User: The surface this binder covers is a patch of strands and loops, with short helical stretches and the C-terminal tail, on a CENP-V/GFA domain-containing protein from Dikarya.

The target sequence is: MPQTIPGGCYCRKIRYEITLDNPDEQARTSICHCGNCKKFTGGENGITSKIPKSSFKVTEGNDFITVHEADNGTGTILHREFCKECGGPILEYGANAGDFVYIFYGSLDHPTTLPPKGEFFTSKRDSWMPEVPGLFQKKKIKE

The starting design, an 88-residue helical minibinder, is: GELSEEEKEEKREEYYKMVISDLADALIKQVDREDIVDYIKESFDEEGIKVAIEYLKELLKELKKNLKKYKKLYNFVKDLLKDVKKLQ

Predicted structure:
């Protein structure tokens, strides 16, 4: 049976659903400590769940979705969608909106449904923040 | 080790796929070049660095097919590849 995973923005004007047959294989939630994630979220990191684009559907408030487009000087565009009323982030994706979108973890109604599986750019983790136990950090696959 | 040779190969293949996916995600999310290099230096083993280098080389080949459109991205990836090679 497919799982339906709901979410939305802070003010609840935007609502969405994610439908996945096997979330453990189809979704990848990651913690990113890069500087751009800090700037965009206003926190120490950004957390997104990478999911198939086809699994995502806006159920309410499509008219409240606005898009910010960023070009880092390479000519590629990063799209970030958020609520124009409250600023709550929903998702991001690259220039060609390929097969995947990155849902902002905090926009999920029950974020632990898609728990983090890895940490990115851990060299930029602030010294006061401990590493998360048990996550894949891409350091090594030990024999 | 506790793992059979078949199990080790499966985990290495998963590792390679994750390295490629992480680099692709970094490019999509516009992570700064220096942050990518620092992460690779601190987090990847020798095999991961080799996989990263091969992915970046293949990406350069693809971007070169339409350099008129991708000149700036090509230069970014070329500089990234240069820095990653220094980690070997």
């Amino acid at each position: 049976m497919p799982q339906t995973i709901p979410g939305g923005c802070y003010c609840r004007k935007i609502r969405y659903e994610i439908t996945l047959d096997n979330p453990d294989e189809q979704a990848r939630t990651s913690i990113c400590h890069c500087g751009n994630c800090k700037k965009f979220t206003g926190g120490e990191n950004g957390i997104t769940s990478k999911i198939p684009k086809s699994s995502f559907k806006v159920t309410e408030g499509n008219d409240f979705i606005t898009v910010h487009e960023a070009d880092n000087g390479t000519g590629t565009i990063l799209h970030r969608e958020f609520c124009k009323e409250c600023g709550g982030p929903i998702l991001e994706y690259g220039a060609n909106a390929g097969d995947f979108v990155y849902i902002f973890y905090g926009s999920l109604d029950h974020p632990t449904t898609l728990p983090p599986k890895g940490e990115f750019f851990t060299s930029k983790r602030d010294s006061w923040m401990p590493e998360v136990p048990g996550l894949f950090q891409k350091k090594k696959i030990k024999e | 080790g506790e793992l059979s040779e078949e199990e080790k190969e499966e985990k290495r293949e998963e590792y390679y796929k994750m390295v490629i996916s992480d680099l692709a995600d970094a490019l999509i999310k516009q992570v700064d070049r220096e942050d990518i290099v620092d992460y690779i230096k601190e987090s990847f083993d020798e095999e991961g660095i080799k996989v990263a280098i091969e992915y970046l080389k293949e990406l350069l080949k693809e971007l070169k097919k339409n350099l008129k459109k991708y000149k700036k991205l090509y230069n970014f990836v070329k500089d990234l590849l240069k820095d990653v090679k220094k980690l070997q």

How do they meet?

Expert: All structures and binding changes here are computational predictions, not observations. The binder's first helix lies across the target's strands and reaches the tail. Its second helix sits by target Phe121 and Lys124, and its fourth meets the loop around target Thr74.

User: What happens with Val31→Leu and Ile36→Met in the binder?

Expert: This mutant ranks worse than the start. Val31, in the loop after the first helix, rests against target Cys34 and Phe121, while Ile36 in the second helix only grazes Phe121. Longer side chains may crowd this spot, but the mutant cannot be placed reliably enough to tell.

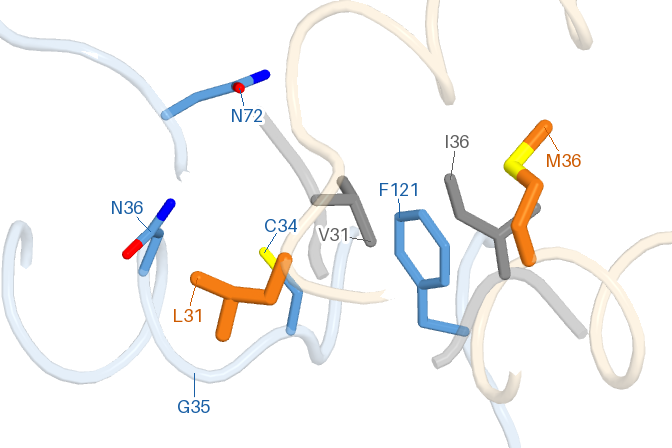
Val31→Leu and Ile36→Met near target Cys34 and Phe121, with old side chains gray, new ones orange and target residues blue. Here and below, any dashes link polar atoms that lie close in one sampled model; the discussion ignores those that don't recur across predictions.

User: What about Lys29→Val with Asp35→Ile?

Expert: The pair is predicted to be very harmful. Lys29 in the first helix hydrogen-bonds to target Thr48 and forms a salt bridge with Glu92, and Asp35 in the second pairs with target Lys124. No dependable bound structure emerges, plausibly because hydrocarbon side chains cannot supply these interactions.

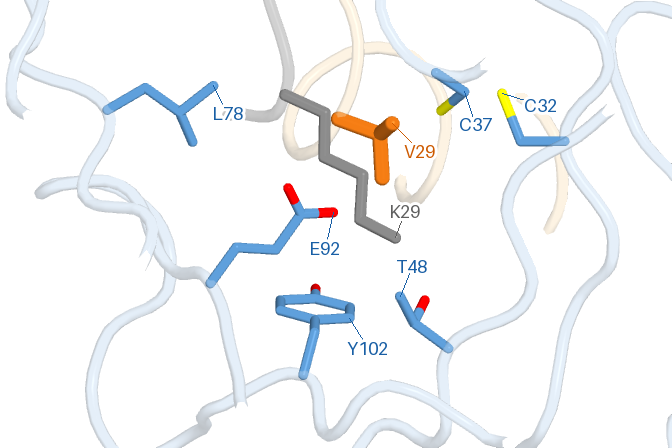
Lys29→Val beside target Thr48, Glu92 and Tyr102.

User: And Met18→Gln with Gln30→Glu?

Expert: It ranks worse. Met18 in the first helix lies against target Phe136, and loop residue Gln30 hydrogen-bonds to the target backbone at Ala70 and Thr76. Glutamine is more polar than methionine, and glutamate lacks glutamine's hydrogen-bond donor. Either could matter, as the mutant's position is uncertain.

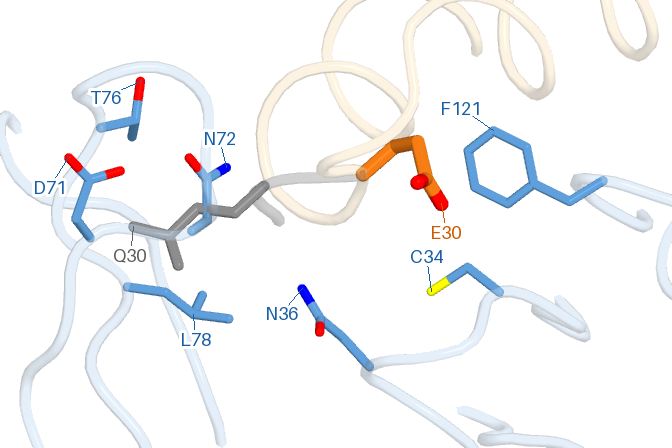
Gln30→Glu near target Asn36, Asn72 and Thr76.

User: How do Asp25→Phe and Gln30→Met fare?

Expert: Together they are predicted to be harmful. Asp25, in the first helix, forms a salt bridge with target Lys50 and a hydrogen bond with Tyr102. Neither replacement can reproduce the original side chain's polar bonds, a possible cause, though the new contacts are unresolved.

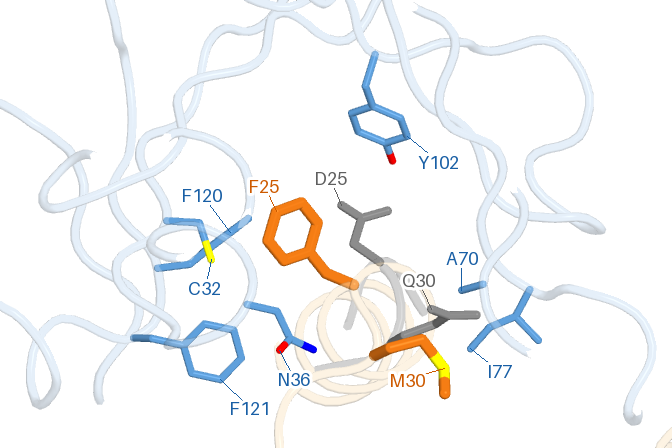
Gln30→Met and Asp25→Phe with target Asn36, Tyr102 and Phe120.

User: What does Ile28→Leu do?

Expert: The mutant ranks worse. Ile28, late in the first helix, only brushes target Leu78, Gly94 and Tyr102. Leucine moves the side chain's branch point and yields no trustworthy arrangement, which those faint contacts do not explain.

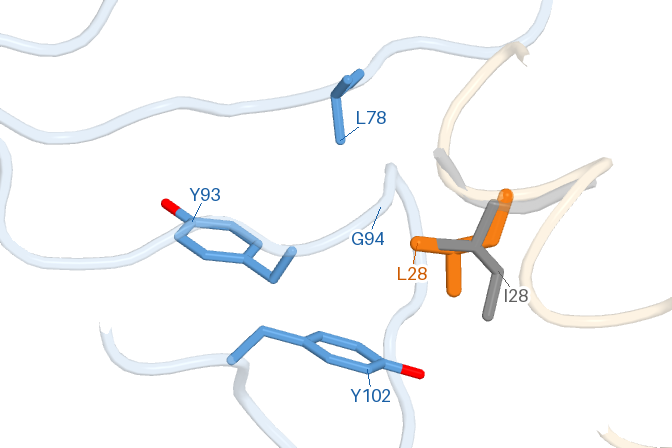
Ile28→Leu beside target Leu78, Gly94 and Tyr102.

User: And Leu73→Ser, in the fourth helix?

Expert: That is predicted to be harmful. Leucine leans on target Thr74 and Thr76, whereas serine hydrogen-bonds to Asp71 and the backbone from Thr74 to Thr76. Meanwhile, binder Gln30 loses its bonds to target Ala70 and Thr76. The new bonds may not repay that loss and the missing nonpolar bulk.

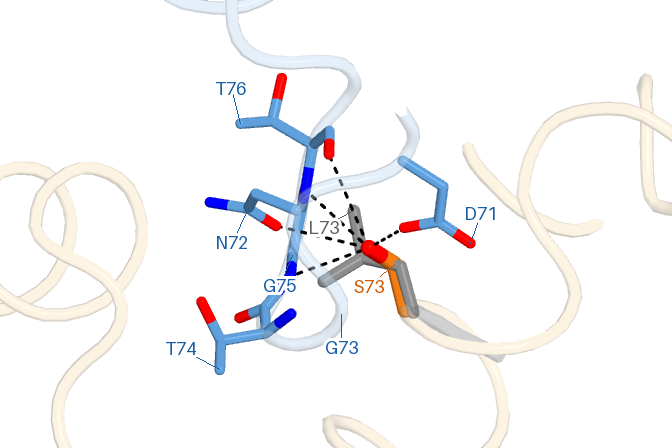
Leu73→Ser by target Asp71, Thr74 and Thr76, with the old binder laid onto the new pose.

User: What about Gln30→Glu alone?

Expert: It also ranks worse. The binder shifts, and Glu30 lies against target Cys34 and Phe121 without glutamine's hydrogen bonds, while binder Val31 loses its hold on those residues. A negative charge seems poorly suited to glutamine's former site.

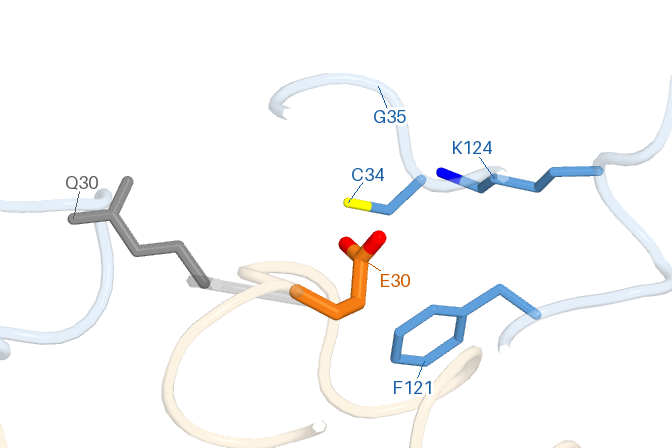
Gln30→Glu near target Cys34 and Phe121, with the old binder laid onto the new pose.

User: How about Asp32→Asn with Phe44→Glu?

Expert: These loop substitutions are predicted to be harmful together. Position 32 gives up a faint contact with target Asn36, while Glu44 forms a salt bridge with target Lys138, which phenylalanine hardly reaches. However, the binder shifts and Gln30 loses its bonds to target Ala70 and Thr76, perhaps outweighing the gain.

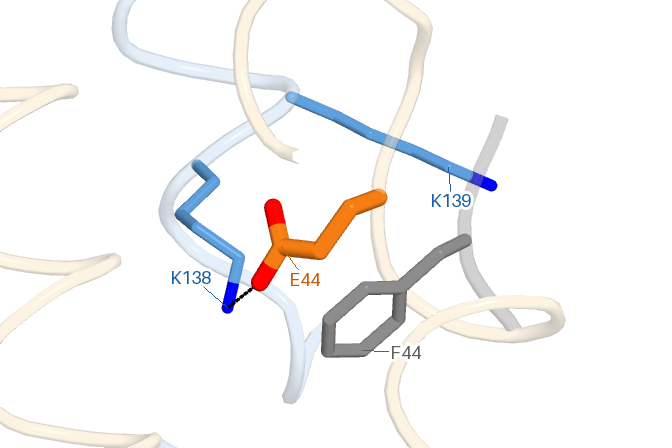
Phe44→Glu beside target Lys138 and Lys139.

User: What happens with Val31→Gly?

Expert: It ranks better and becomes the best design so far. Valine's packing against target Cys34 and Phe121 gives way to a hydrogen bond between the backbones of Gly31 and target Asn72. Binder Gln30 takes over the vacated surface, and binder Met18 and Val19 gain contacts with target Arg28 and Phe136, respectively. Glycine's backbone freedom probably lets the loop and helix settle differently.

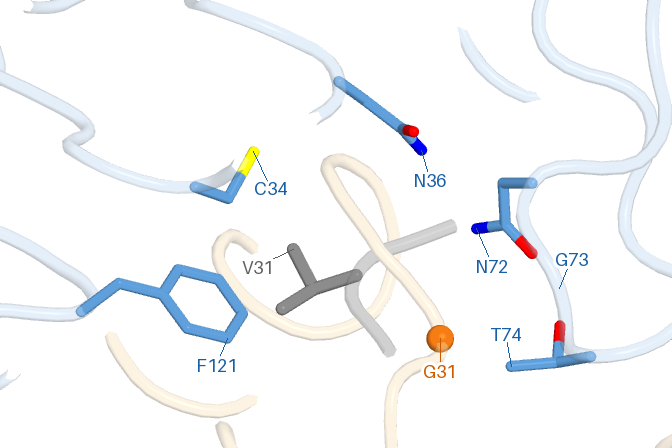
Val31→Gly among target Cys34, Asn72 and Phe121.

User: Keeping Gly31, what do Tyr15→Gln and Phe44→Lys do?

Expert: The mutant ranks far worse. Tyr15 in the first helix contacts target Phe136, Lys138 and Ile141, but glutamine retains only Ile141. Lys44 loses phenylalanine's contact with target Lys138, and binder Asp22 loses its salt bridge there. Lost packing and repulsion between lysines could both contribute.

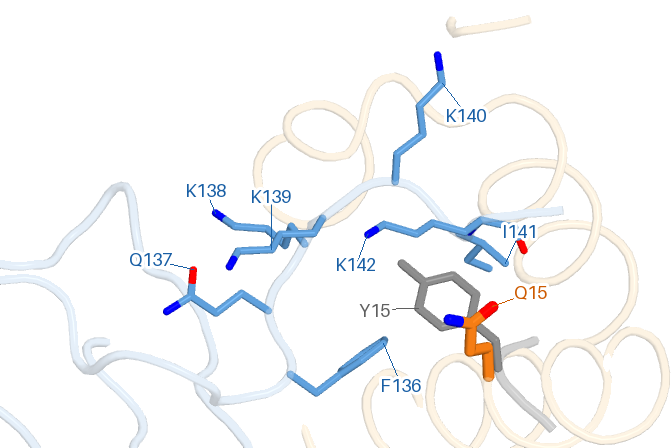
Tyr15→Gln alongside target Phe136, Lys138 and Ile141.

User: And Gln30→Glu with Tyr39→Lys?

Expert: This is predicted to be very harmful. Gln30 now hydrogen-bonds to the target backbone at Gly35 and Asn36, while Tyr39 in the second helix covers target Phe120, Phe121 and Lys138. The mutant has no reliable placement, but new charges beside those aromatic rings may be costly.

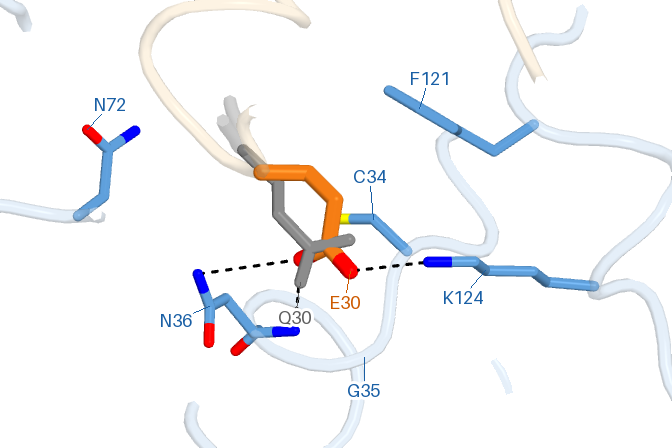
Gln30→Glu near target Gly35, Asn36 and Phe121.

User: What about Tyr15→Trp with Lys29→Tyr?

Expert: That combination ranks worse. Tryptophan spreads along the target's tail, reaching Lys139 and Lys140. Tyr29 preserves the hydrogen bond to target Thr48 but lacks the salt bridge to Glu92, and binder Gln30 loses its bonds to target Gly35 and Asn36. Added aromatic surface apparently fails to compensate.

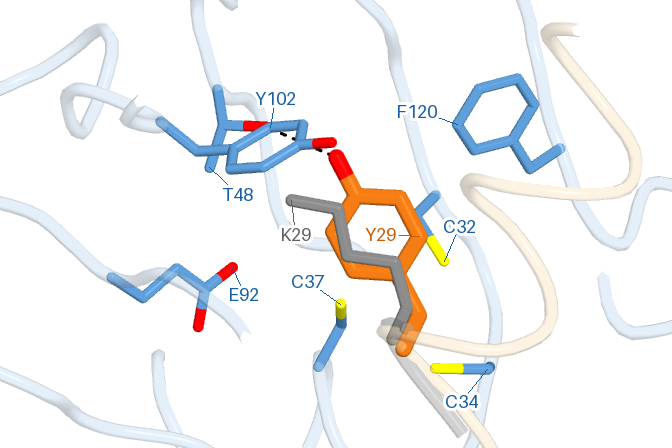
Lys29→Tyr among target Thr48, Glu92 and Phe120.

User: How does Asp35→Trp fare?

Expert: It is predicted to be harmful. Tryptophan keeps aspartate's contacts with target Phe121 and Lys124 and adds Cys34. Yet binder Tyr15, Val19 and Ala26 each lose an interaction, suggesting that the bulky ring disturbs the seating of the first helix.

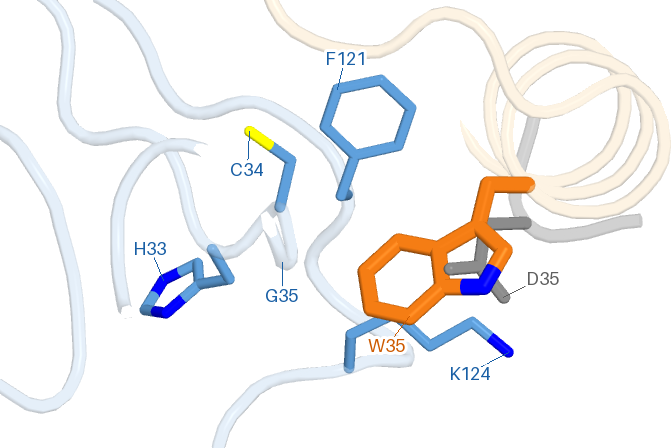
Asp35→Trp beside target Cys34, Phe121 and Lys124.

User: And Ile28→Leu with Gly48→Ala?

Expert: The pair is predicted to be helpful, and both join Gly31 in the best design so far. Leu28 keeps isoleucine's backbone bond to target Asn72 and contact with Tyr102, trading Ala97 for Leu78 and Gly94. In the third helix, Ala48 reaches target Lys138, where glycine has no lasting contact. Since Leu28 alone ranks worse in the starting design, the gain may reflect alanine's methyl group, the altered loop, or both.

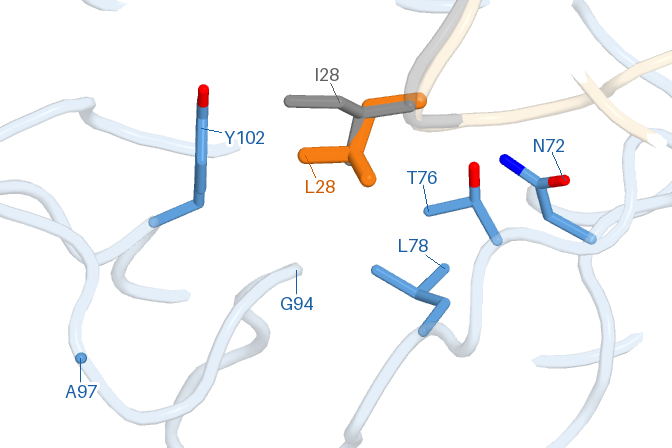
Ile28→Leu among target Asn72, Leu78, Gly94 and Tyr102.

User: From there, what about Asp22→Glu with Lys29→Asn?

Expert: This mutant ranks far worse. In the first helix, Glu22 keeps aspartate's salt bridge to target Arg28 but loses Lys138 and Phe120. Asn29 touches only target Cys32, giving up the bonds to Asn36, Thr48 and Glu92. Asparagine probably lacks the necessary reach and charge, although its effect is not isolated.

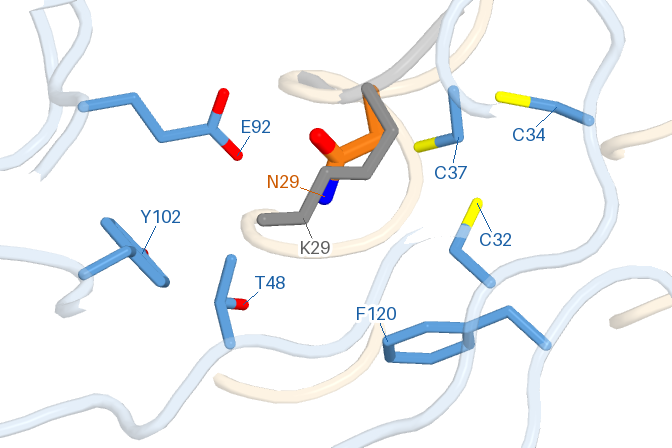
Lys29→Asn near target Cys32, Thr48 and Glu92.

User: What does Asp25→Glu do?

Expert: The substitution is predicted to be harmful. Glutamate still rests against target Tyr102 and Phe120, but loses the salt bridge to Lys50 and the hydrogen bond to Tyr102. With the charge unchanged, the extra methylene likely misplaces the carboxylate.

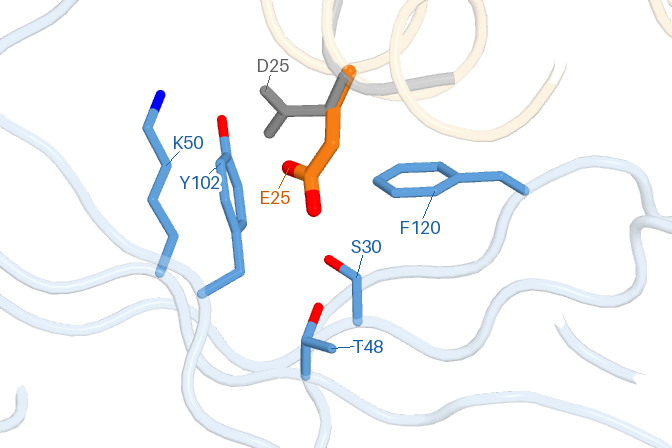
Asp25→Glu beside target Lys50, Tyr102 and Phe120.

User: How about Met18→Gln with Gln30→Pro?

Expert: Together they rank far worse. Gln18 hydrogen-bonds to target Arg28 but drops methionine's contact with Phe136. Pro30 stays against target Cys34 and Phe121 without bonding to Gly35 or Asn36, and binder Asp22 loses its salt bridge to target Lys138. Proline's rigid ring may constrain the loop unfavorably.

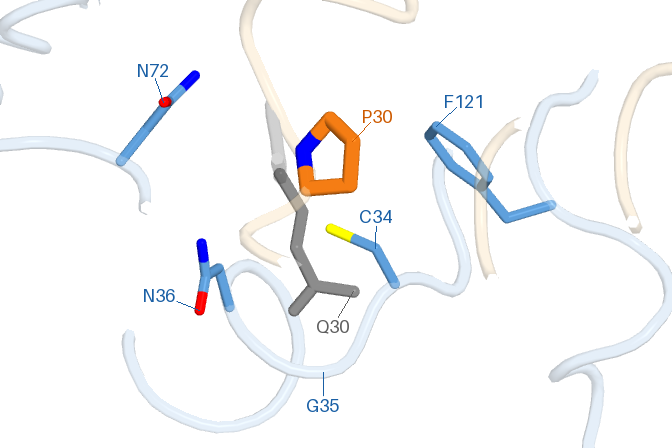
Gln30→Pro by target Cys34, Asn36 and Phe121.

User: And Tyr15→Asp with Gln30→Ser?

Expert: This mutant ranks better, so both are kept. Asp15 gives up tyrosine's packing against target Phe136 and Lys138 and merely skims Lys140, Ile141 and Lys142. Ser30 retains target Cys34 and Phe121 without glutamine's hydrogen bonds. Elsewhere, binder Tyr16 and Val19 gain target Ile141, and binder Ser21 bonds to target Lys50. Repacking of the lysine-rich tail may explain the gain, but neither substitution can be credited alone.

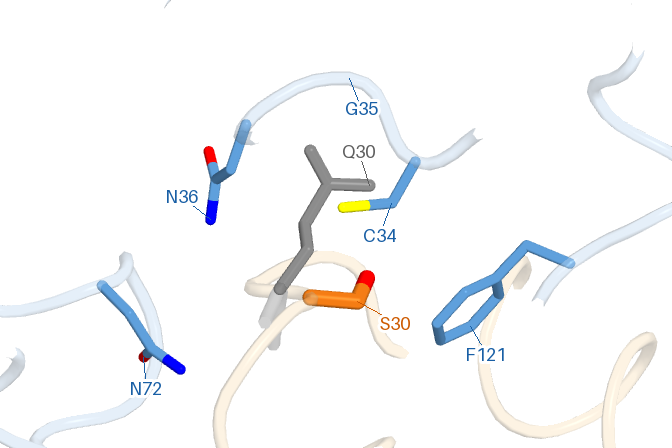
Gln30→Ser by target Cys34, Asn36 and Phe121.

User: Which design is best overall?

Expert: The one carrying Tyr15→Asp, Ile28→Leu, Gln30→Ser, Val31→Gly and Gly48→Ala. It ranks far better than the start, and its interface is predicted with confidence.

Its sequence is: GELSEEEKEEKREEDYKMVISDLADALLKSGDREDIVDYIKESFDEEAIKVAIEYLKELLKELKKNLKKYKKLYNFVKDLLKDVKKLQ

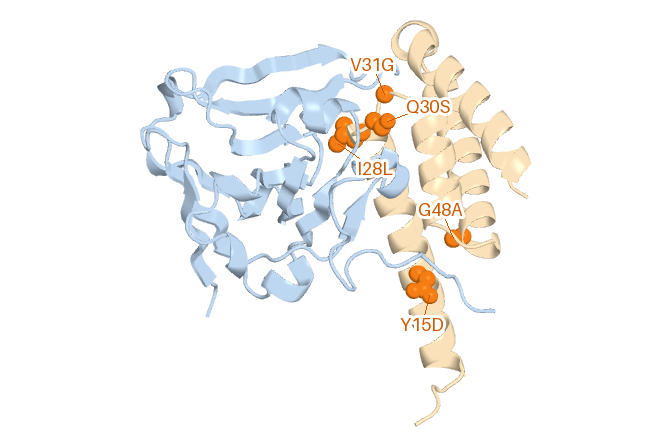
The whole final complex, with the target pale blue, the binder pale orange and side chains that differ from the start as orange spheres.

User: What does this target want from a binder?

Expert: The predictions favor precisely placed charges on the first helix: a short acid at 25 for target Lys50 and Tyr102, and lysine at 29 for target Thr48 and Glu92. In the best design, binder Asp22 and Asp35 also pair with target Lys139 and Lys124, respectively.

Around these, the predictions favor nonpolar packing. Binder Ala26 and Tyr39 cover target Phe120 and Phe121, binder Leu28 meets target Leu78, and binder Leu73 rests on target Thr74. Binder Tyr16, Val19, Ala48 and Val51 gather around target Ile141. The loop after the first helix does best with small residues, glycine at 31 having the clearest support and serine at 30 appearing only alongside Asp15.

The predictions argue against glutamate at 25 or 30, tryptophan at 35 and serine at 73. Paired substitutions also caution, less directly, against proline at 30 and against replacing Lys29 or Tyr39. A new local contact often fails to improve the ranking when interactions elsewhere are lost with it.